What a TetR-Family Surface Asks of a Three-Helix Binder

The surface covered here is a broad, mostly helical face of the target: greasy and small side chains through the middle, a proline-bearing loop at one edge, and arginines around the rim. The target is a TetR/AcrR family transcriptional regulator from Actinomycetes, part of a large family of DNA-binding proteins that often act as repressors. The binder is a 94-residue minibinder built from three helices. Every structure and outcome below is computed, a model's score of the modelled interface, and nothing has been measured in a lab.

Target sequence: MPKVSDAHRAARREQILDAAMVRFADNGFQATGMADVIAATGLSAGAVYRYFKSKDELIEAIVDRVLNRTADRFTELLASGSVPEPGEAVRIGVEAINEVASRAPVEVGRLAVQAWGEALRNERVSAVVRTAYSTIKGYYAEVSRRAIEAGTMPADADPDALASAMYSLTAGYVLQRTLQLRGRCKGVRRRGRSAPRWAQGSLTPQVRQLR
Starting binder sequence: SSAMLLWLIDILEDITESVEDPDVLADNAIAFIVYLIGLMEMIEILLKDKSVSKKDKKRLRKLYKIAKYVYKGLVKYVKEEEEEDDDDDDDDDD

Predicted complex (target, then binder):
Amino acid sequence: MPKVSDAHRAARREQILDAAMVRFADNGFQATGMADVIAATGLSAGAVYRYFKSKDELIEAIVDRVLNRTADRFTELLASGSVPEPGEAVRIGVEAINEVASRAPVEVGRLAVQAWGEALRNERVSAVVRTAYSTIKGYYAEVSRRAIEAGTMPADADPDALASAMYSLTAGYVLQRTLQLRGRCKGVRRRGRSAPRWAQGSLTPQVRQLR
Amino acid sequence: SSAMLLWLIDILEDITESVEDPDVLADNAIAFIVYLIGLMEMIEILLKDKSVSKKDKKRLRKLYKIAKYVYKGLVKYVKEEEEEDDDDDDDDDD
């Protein structure tokens, strides 16, 4: 019985997804067509369409892979049985995101940000985004519940509010990392502008004094 | 929780340093807004925590004040950038 043909189909599907990820990361979901993806795979149109019947199916599969790999890391953190204090948990979560990102052939944060935007108009992508959100928030909620049980947070603290705050810090990190990797955009924007007055000057020393 | 306070200070210090560079500010304004929302929410929770010392609560209130000031500046900055981009990219299609 040919187990090899199942592995071959999975490998071919992954090949198509990898090529599509590169195109979508470079040009965005809206600007990239199926013809662009097909050309990038080096396969015939018929071969690609055998695996993915539409651009939306391809986008959904990519979003699923990108977000679920990140969410799987958080599931593994939870399953490990070691549940750190909330601040350390966010630090560990950010490190896990960095590890997933370092293994990808593209900057996965670029795809994650596009997925968040796509979710506004695409129900299947929205479902994937919500599932990933619930998984990551679930880890932070468990960290928060454990901190309350251990007495390191108040007995009447709201673990969902804590988890939301921790998730917001994590999402901010993803956005910052994604936007900072656009080095060429620095030369294109608003040359010669100064930072706004509220951004100039003395805030950093004031923050440092709080140490 | 002293570790939490130091970590929140680290985040805000990094943001305040970063916004002084107009290119970094332009590239990261939205990310900094999201960071500051999470940071302010965490501070609000810690301010209600009876186990946090009065000294640390004073530090948290000062941190919050700075975070809110930067947050408001960033929101205004992003709105002004949107208006500028709309003017540049809008529709002289007619």
């Amino acid at each position: 019985m040919p187990k090899v043909s199942d592995a071959h189909r999975a490998a071919r599907r992954e090949q198509i997804l990898d090529a599509a990820m590169v195109r979508f990361a470079d040009n965005g979901f809206q600007a990239t067509g199926m013809a662009d993806v097909i050309a990038a795979t080096g396969l015939s149109a018929g071969a690609v369409y055998r695996y993915f019947k539409s651009k939306d199916e391809l986008i959904e599969a990519i979003v699923d892979r990108v977000l679920n790999r990140t969410a799987d890391r958080f599931t593994e953190l939870l399953a490990s049985g070691s549940v750190p204090e909330p601040g350390e948990a966010v630090r560990i979560g950010v490190e896990a995101i960095n590890e997933v990102a370092s293994r990808a052939p593209v900057e996965v944060g670029r795809l994650a940000v596009q997925a968040w935007g796509e979710a506004l108009r695409n129900e299947r992508v929205s479902a994937v985004v919500r599932t990933a959100y619930s998984t990551i928030k679930g880890y932070y909620a468990e960290v928060s519940r454990r901190a309350i049980e251990a007495g390191t947070m108040p007995a009447d603290a709201d673990p969902d509010a804590l988890a939301s705050a921790m998730y917001s810090l994590t999402a901010g990190y993803v956005l910052q990392r994604t936007l900072q990797l656009r080095g060429r955009c620095k030369g294109v924007r608003r040359r010669g502008r100064s930072a706004p007055r509220w951004a100039q000057g003395s805030l950093t020393p004031q923050v440092r004094q709080l140490r | 929780s002293s570790a939490m306070l130091l970590w929140l200070i680290d985040i805000l210090e990094d943001i305040t340093e970063s916004v002084e560079d107009p290119d970094v500010l332009a590239d990261n304004a939205i990310a900094f807004i999201v960071y500051l929302i999470g940071l302010m929410e965490m501070i609000e929770i810690l301010l209600k925590d009876k186990s946090v010392s009065k000294k640390d609560k004073k530090r948290l209130r000062k941190l919050y004040k700075i975070a809110k000031y930067v947050y408001k500046g960033l929101v205004k900055y992003v709105k002004e950038e949107e208006e500028e981009d709309d003017d540049d990219d809008d529709d002289d299609d007619d």

In the starting model, the binder's helix 1 lays W7 against the target's V90, R91 and L169, while its acids D10, E13 and E17 pair with the target's R208 and R211. Helix 2 runs along the middle of the site, with Y35 over the target's G172, Y173 and Q176, and I45 against L162. It leads into a loop where D49 meets the target's P154. Helix 3 sets L63 against the target's L210, I66 against Q206 and V207, and L74 against W198. Each candidate below changes one or two binder residues in the best design so far.

1. Problem: does L6N + D49S weaken binding? Solution: No, it is predicted to strengthen it, so both mutations are carried forward. In helix 1, residue 6 is only loosely near the target's R211 before and after. In the loop, D49 rests against the target's P154; S49 keeps that contact and adds an H-bond to D156. A likely reason is that a neutral hydroxyl suits an acidic neighbor better than a second acid does. The mutations were made together, so the credit can't be divided with certainty.

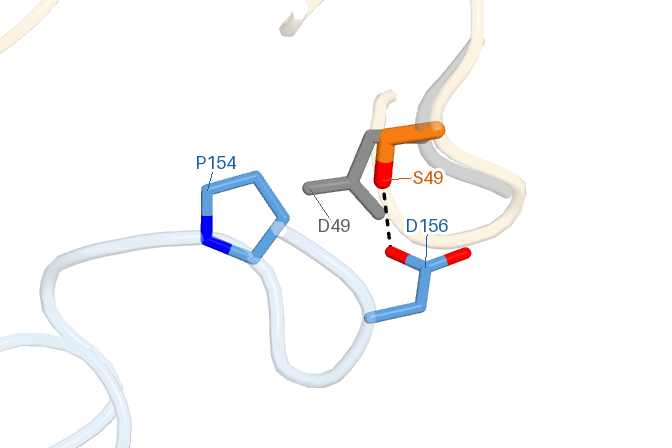
D49S in the binder's loop, old side chain gray and new one orange, beside the target's P154 and D156 in blue. Here and below, any dashes link polar atoms that lie close in one sampled model; the description keeps to bonds found in a majority of the models.

2. Problem: quick sanity check on T16S + E20S: gain, loss, or wash? Solution: Wash; predicted binding stays about level, and the best design so far stands. Both residues are in helix 1. T16 touches the target's L203 and T204 and H-bonds to T204; S16 keeps the H-bond and the L203 contact but gives up packing against T204. Residue 20 sits only at the fringe of the target's A195 and A199 either way. Serine retains threonine's hydroxyl, which may be why so little changes.

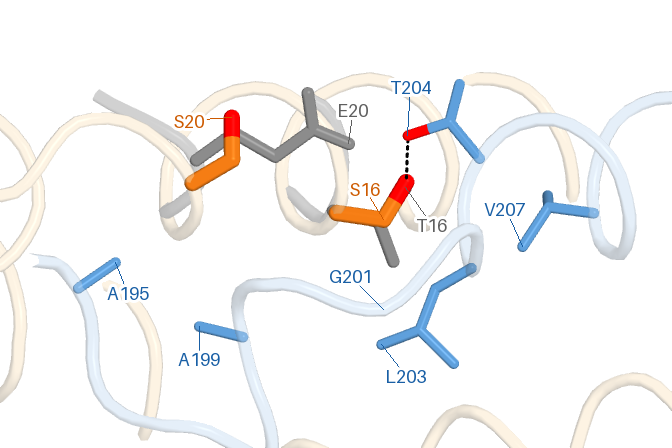
T16S + E20S on helix 1, near the target's A195, A199, G201, L203, T204 and V207.

3. Problem: with respect to the target, does the E20N + L46Q variant of the binder bind more tightly than the best design so far? Solution: No; binding is predicted to be far weaker, and the candidate is dropped. At the end of helix 2, L46 lies against the target's P154, and Q46 has no lasting contact. Residue 20 stays at the fringe, near A195, A199 and G201. Contacts made by S1, N28 and V34 also disappear. Swapping a greasy side chain for a polar one beside proline is a plausible cause, but the pair was not separated.

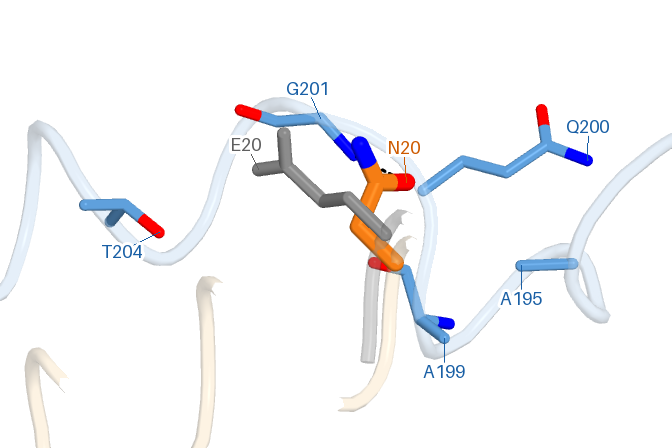
E20N on helix 1, near the target's A195, A199, Q200, G201 and T204.

4. Problem: can I order F32Y + S51P without worrying about losing binding? Solution: No, binding likely drops in the model's view, so the best design so far is kept. In helix 2, residue 32 stays loosely near the target's Q176 whether it is F or Y. In the loop, both S51 and P51 lie against P154. What goes missing is elsewhere: a backbone H-bond from S1 to the target's T152, W7 against P86, and P22 against A195. The contacts at the mutated positions don't explain the drop, and either mutation could be behind it.

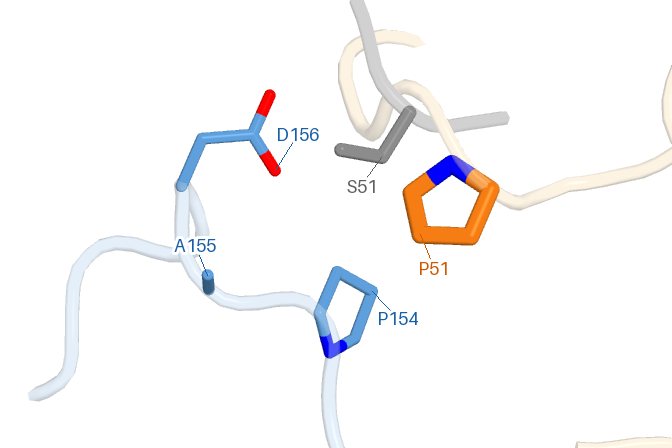
S51P in the binder's loop, beside the target's P154, A155 and D156.

5. Problem: does S51Q weaken binding? Solution: No, the prediction is that it strengthens it, and Q51 joins the best design so far. S51 rests on the target's P154. Q51 instead lies against A155, and its side chain H-bonds to the backbone of A155. The longer, polar glutamine probably reaches a partner that serine does not. The gain comes despite the loss of contacts by S1, N28 and V52.

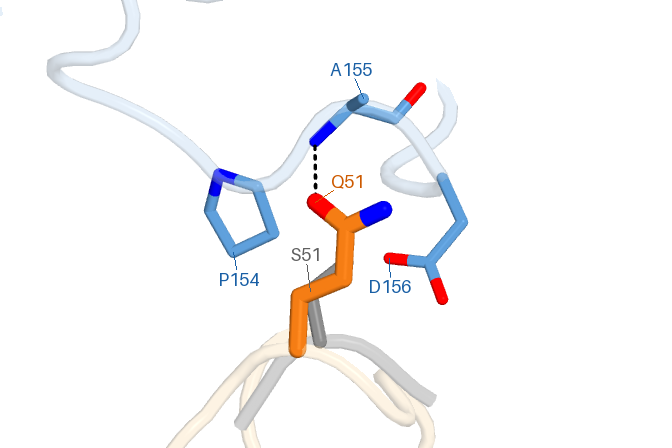
S51Q in the binder's loop, beside the target's P154, A155 and D156.

6. Problem: quick sanity check on A3R: gain, loss, or wash? Solution: Wash, with predicted binding about the same, so A3 stays. Near the start of helix 1, A3 is only close to the target's E85, while R3 forms a salt bridge with it. The opposite charges match, yet the new contact brings no predicted benefit, and the contacts don't say why.

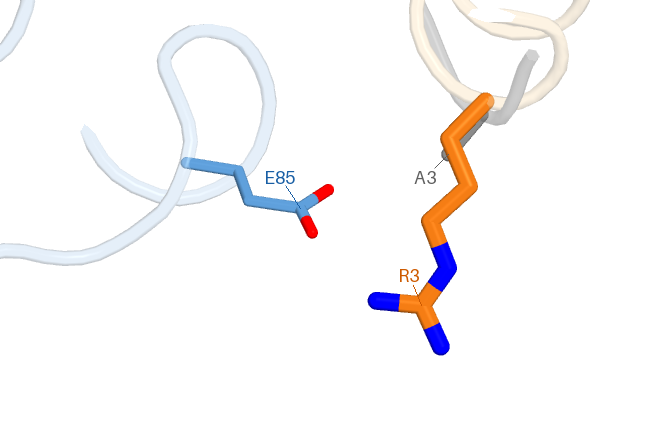
A3R near the start of helix 1, beside the target's E85.

7. Problem: with respect to the target, does the A26E variant of the binder bind more tightly than the best design so far? Solution: No, binding is predicted to be essentially unchanged, and A26 stays. This helix 2 position sits at the edge of the target's R190. E26 comes near both R189 and R190 but settles into no salt bridge with either. An acid near arginines is sensible on charge, but loose proximity may be too little to matter.

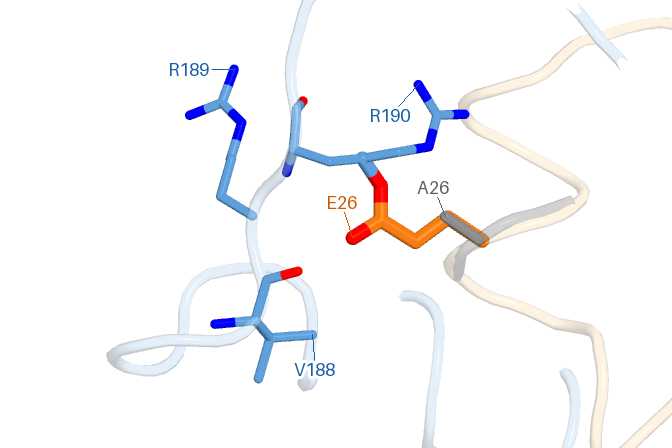
A26E on helix 2, near the target's V188, R189 and R190.

8. Problem: can I order I66Y + G73M without worrying about losing binding? Solution: Yes, binding should hold steady by this prediction, though with no gain to carry forward. Both residues are in helix 3. I66 lies against the target's Q206 and V207; Y66 keeps both, adds L203 and L210, and H-bonds to Q206. G73 is merely close to W198, whereas M73 packs against it. Meanwhile E17 loses its backbone H-bond to T204, and Y69 loses L203. The gains and losses may offset each other.

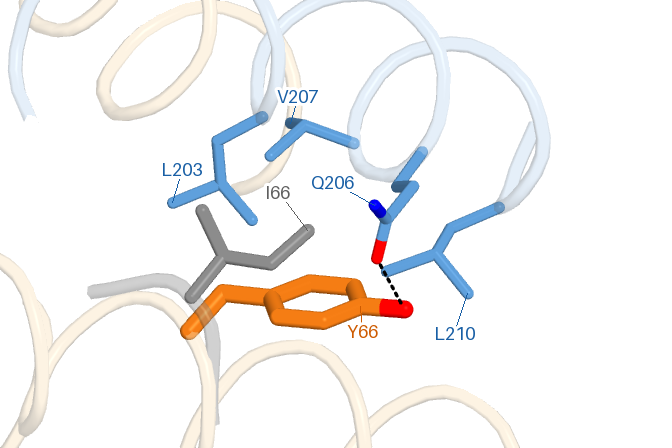
I66Y on helix 3, beside the target's L203, Q206, V207 and L210.

9. Problem: does E41Q + V70A weaken binding? Solution: No, predicted binding looks unaffected, and the best design so far is unchanged. In helix 2, E41 lies against the target's A165, while Q41 H-bonds to S168 instead. In helix 3, residue 70 stays loosely near W198 and L203 as V or A. Glutamine is neutral but still polar, which may be enough beside a serine.

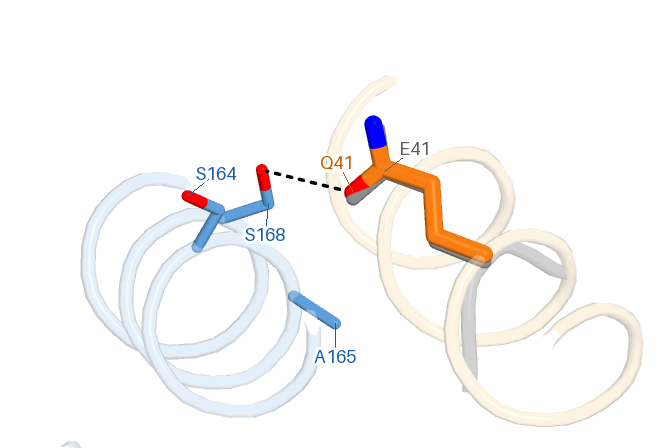
E41Q on helix 2, beside the target's S164, A165 and S168.

10. Problem: quick sanity check on V70I: gain, loss, or wash? Solution: Wash; the model expects about the same binding, and V70 stays. The larger I70 now packs against the target's W198 and L203, which V70 only approaches, and N28 picks up a contact with Q176. Extra greasy contact is chemically reasonable here, but it doesn't translate into a predicted gain.

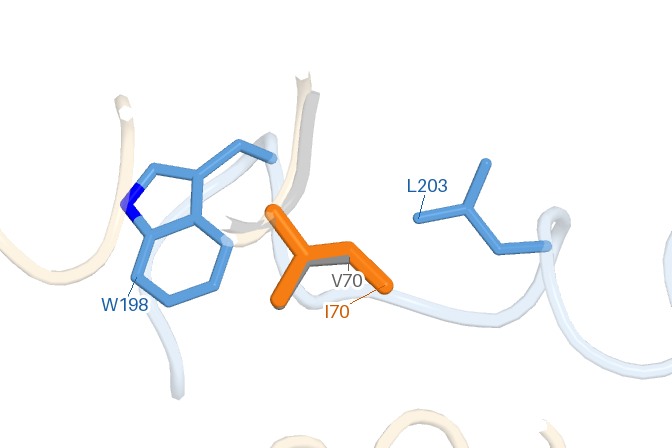
V70I on helix 3, beside the target's W198 and L203.

11. Problem: with respect to the target, does the F32L + L63I variant of the binder bind more tightly than the best design so far? Solution: No, binding is essentially unchanged in the prediction, and neither mutation is kept. In helix 2, F32 sits loosely near the target's Q176, and L32 loses even that. In helix 3, I63 lies against L210 just as L63 does. Leucine and isoleucine are similar in size and greasiness, which fits the level result.

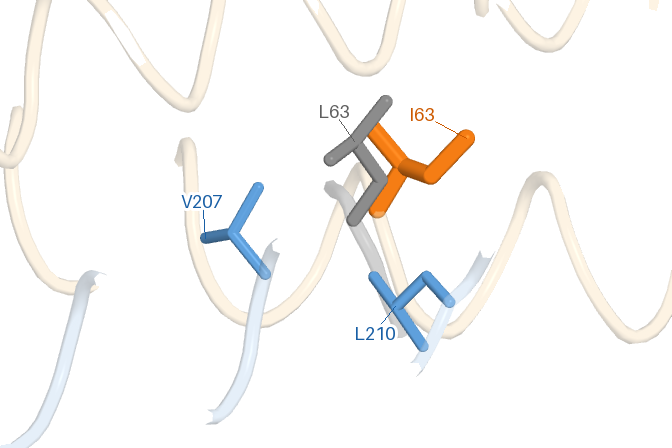
L63I on helix 3, beside the target's V207 and L210.

12. Problem: can I order L63D without worrying about losing binding? Solution: No, binding likely drops according to the model, so L63 stays. L63 lies against the target's L210, and D63 keeps no lasting contact. Nearby, I9 loses L210 and R211, and D10 loses its salt bridge with R211. The likely reason is that a charged side chain is a poor partner for a greasy leucine.

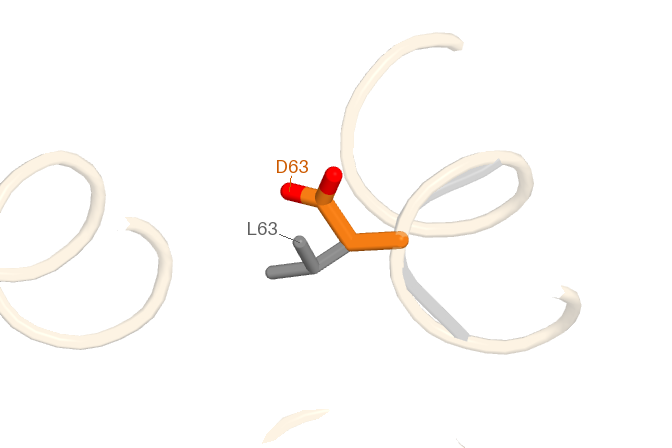
L63D on helix 3, with the old binder laid over the new pose and no target residue close enough to be drawn.

13. Problem: does Y35I weaken binding? Solution: No, it is predicted to strengthen it, and I35 is carried forward. In the middle of helix 2, Y35 lies against the target's L169, G172, Y173 and Q176 and H-bonds to Q176. I35 keeps only G172 and Y173. Elsewhere, E41 gains an H-bond to S168 and V52 regains P154, while V34 loses L175. A smaller, wholly greasy side chain may suit this patch, but the shorter contact list doesn't itself explain the gain.

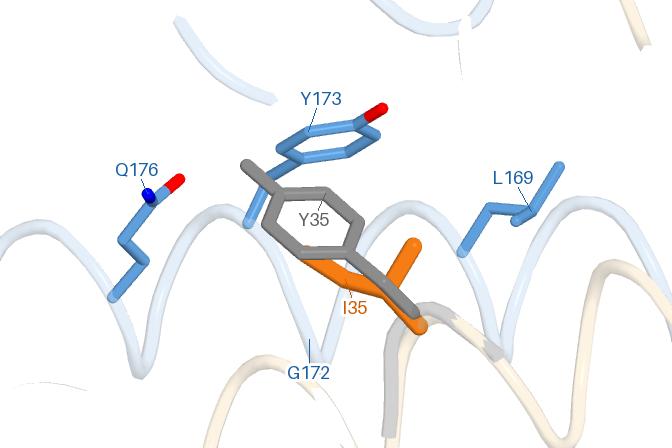
Y35I on helix 2, beside the target's L169, G172, Y173 and Q176.

14. Problem: quick sanity check on G38V + L74S: gain, loss, or wash? Solution: Loss, and a large one in the prediction, so both mutations are dropped. In helix 2, G38 is just close to the target's A165, S168 and L169, while V38 packs against A165 and L169. In helix 3, L74 packs against W198, and S74 only comes near it. V34 also loses A171 and G172, and E41 loses A165. Small, polar serine is a weaker partner for tryptophan, but added bulk at 38 could equally be to blame.

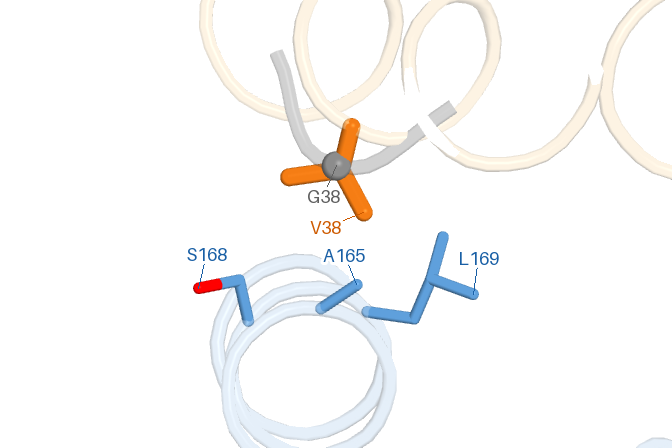
G38V on helix 2, beside the target's A165, S168 and L169.

15. Problem: with respect to the target, does the E20Q variant of the binder bind more tightly than the best design so far? Solution: No, binding is predicted to be essentially unchanged, and E20 stays. E20, in helix 1, is only loosely near the target's A195, A199, G201 and T204. Q20 gains an H-bond to T204, while P22 loses A195. Removing the negative charge seems to cost little here, and the one new H-bond seems to add little.

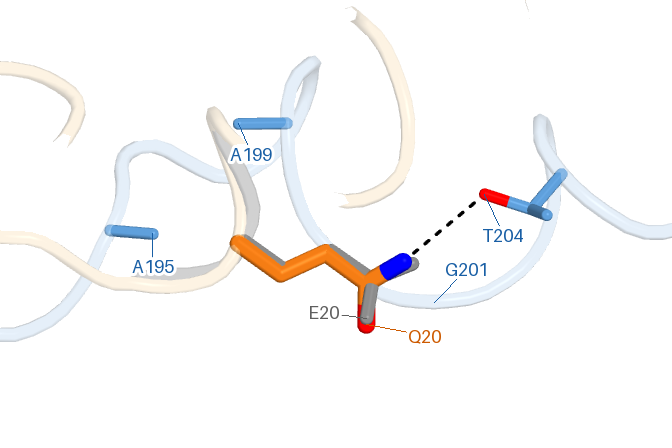
E20Q on helix 1, beside the target's A195, A199, G201 and T204.

The overall best is therefore the starting design plus L6N + D49S + S51Q + Y35I, and its predicted binding is far stronger than the start's.

Final binder sequence: SSAMLNWLIDILEDITESVEDPDVLADNAIAFIVILIGLMEMIEILLKSKQVSKKDKKRLRKLYKIAKYVYKGLVKYVKEEEEEDDDDDDDDDD

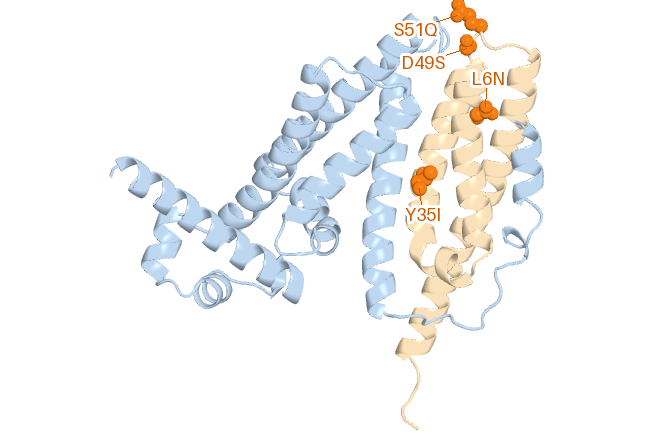
The whole final complex, target pale blue and binder pale orange, with the side chains that differ from the start as orange spheres.

What does this target want from a binder? At the loop around the target's P154, A155 and D156, the predictions favor neutral, polar side chains. Q51 is the clearest case, since it was tested alone. S49 looks good beside D156, but it arrived together with L6N. Proline at 51 is best avoided, with the caveat that it was tried only alongside F32Y.

Along the middle of the site, the predictions favor isoleucine over tyrosine at 35, facing G172 and Y173. Keeping G38 and a greasy L74 against W198 is the cautious choice, because changing both together was costly. The same caution applies to L46 beside P154, which was changed only together with E20.

On helix 3, position 63 needs a greasy side chain against L210: isoleucine, paired with F32L, held level, while aspartate alone did not. Positions 66 and 70 appear more forgiving, although the changes at 66 and the alanine at 70 were tested only in pairs. At 20, glutamine alone is tolerated and serine was harmless in a pair; asparagine remains unclear.

At the rim, D10, E13 and E17 face R208 and R211, while E81 and E84 face R193. These charge pairs make chemical sense and are worth keeping, though none was mutated directly. New polar or charged contacts are no guarantee of improvement: R3 and Q20 each gained one, and neither was predicted to bind more tightly.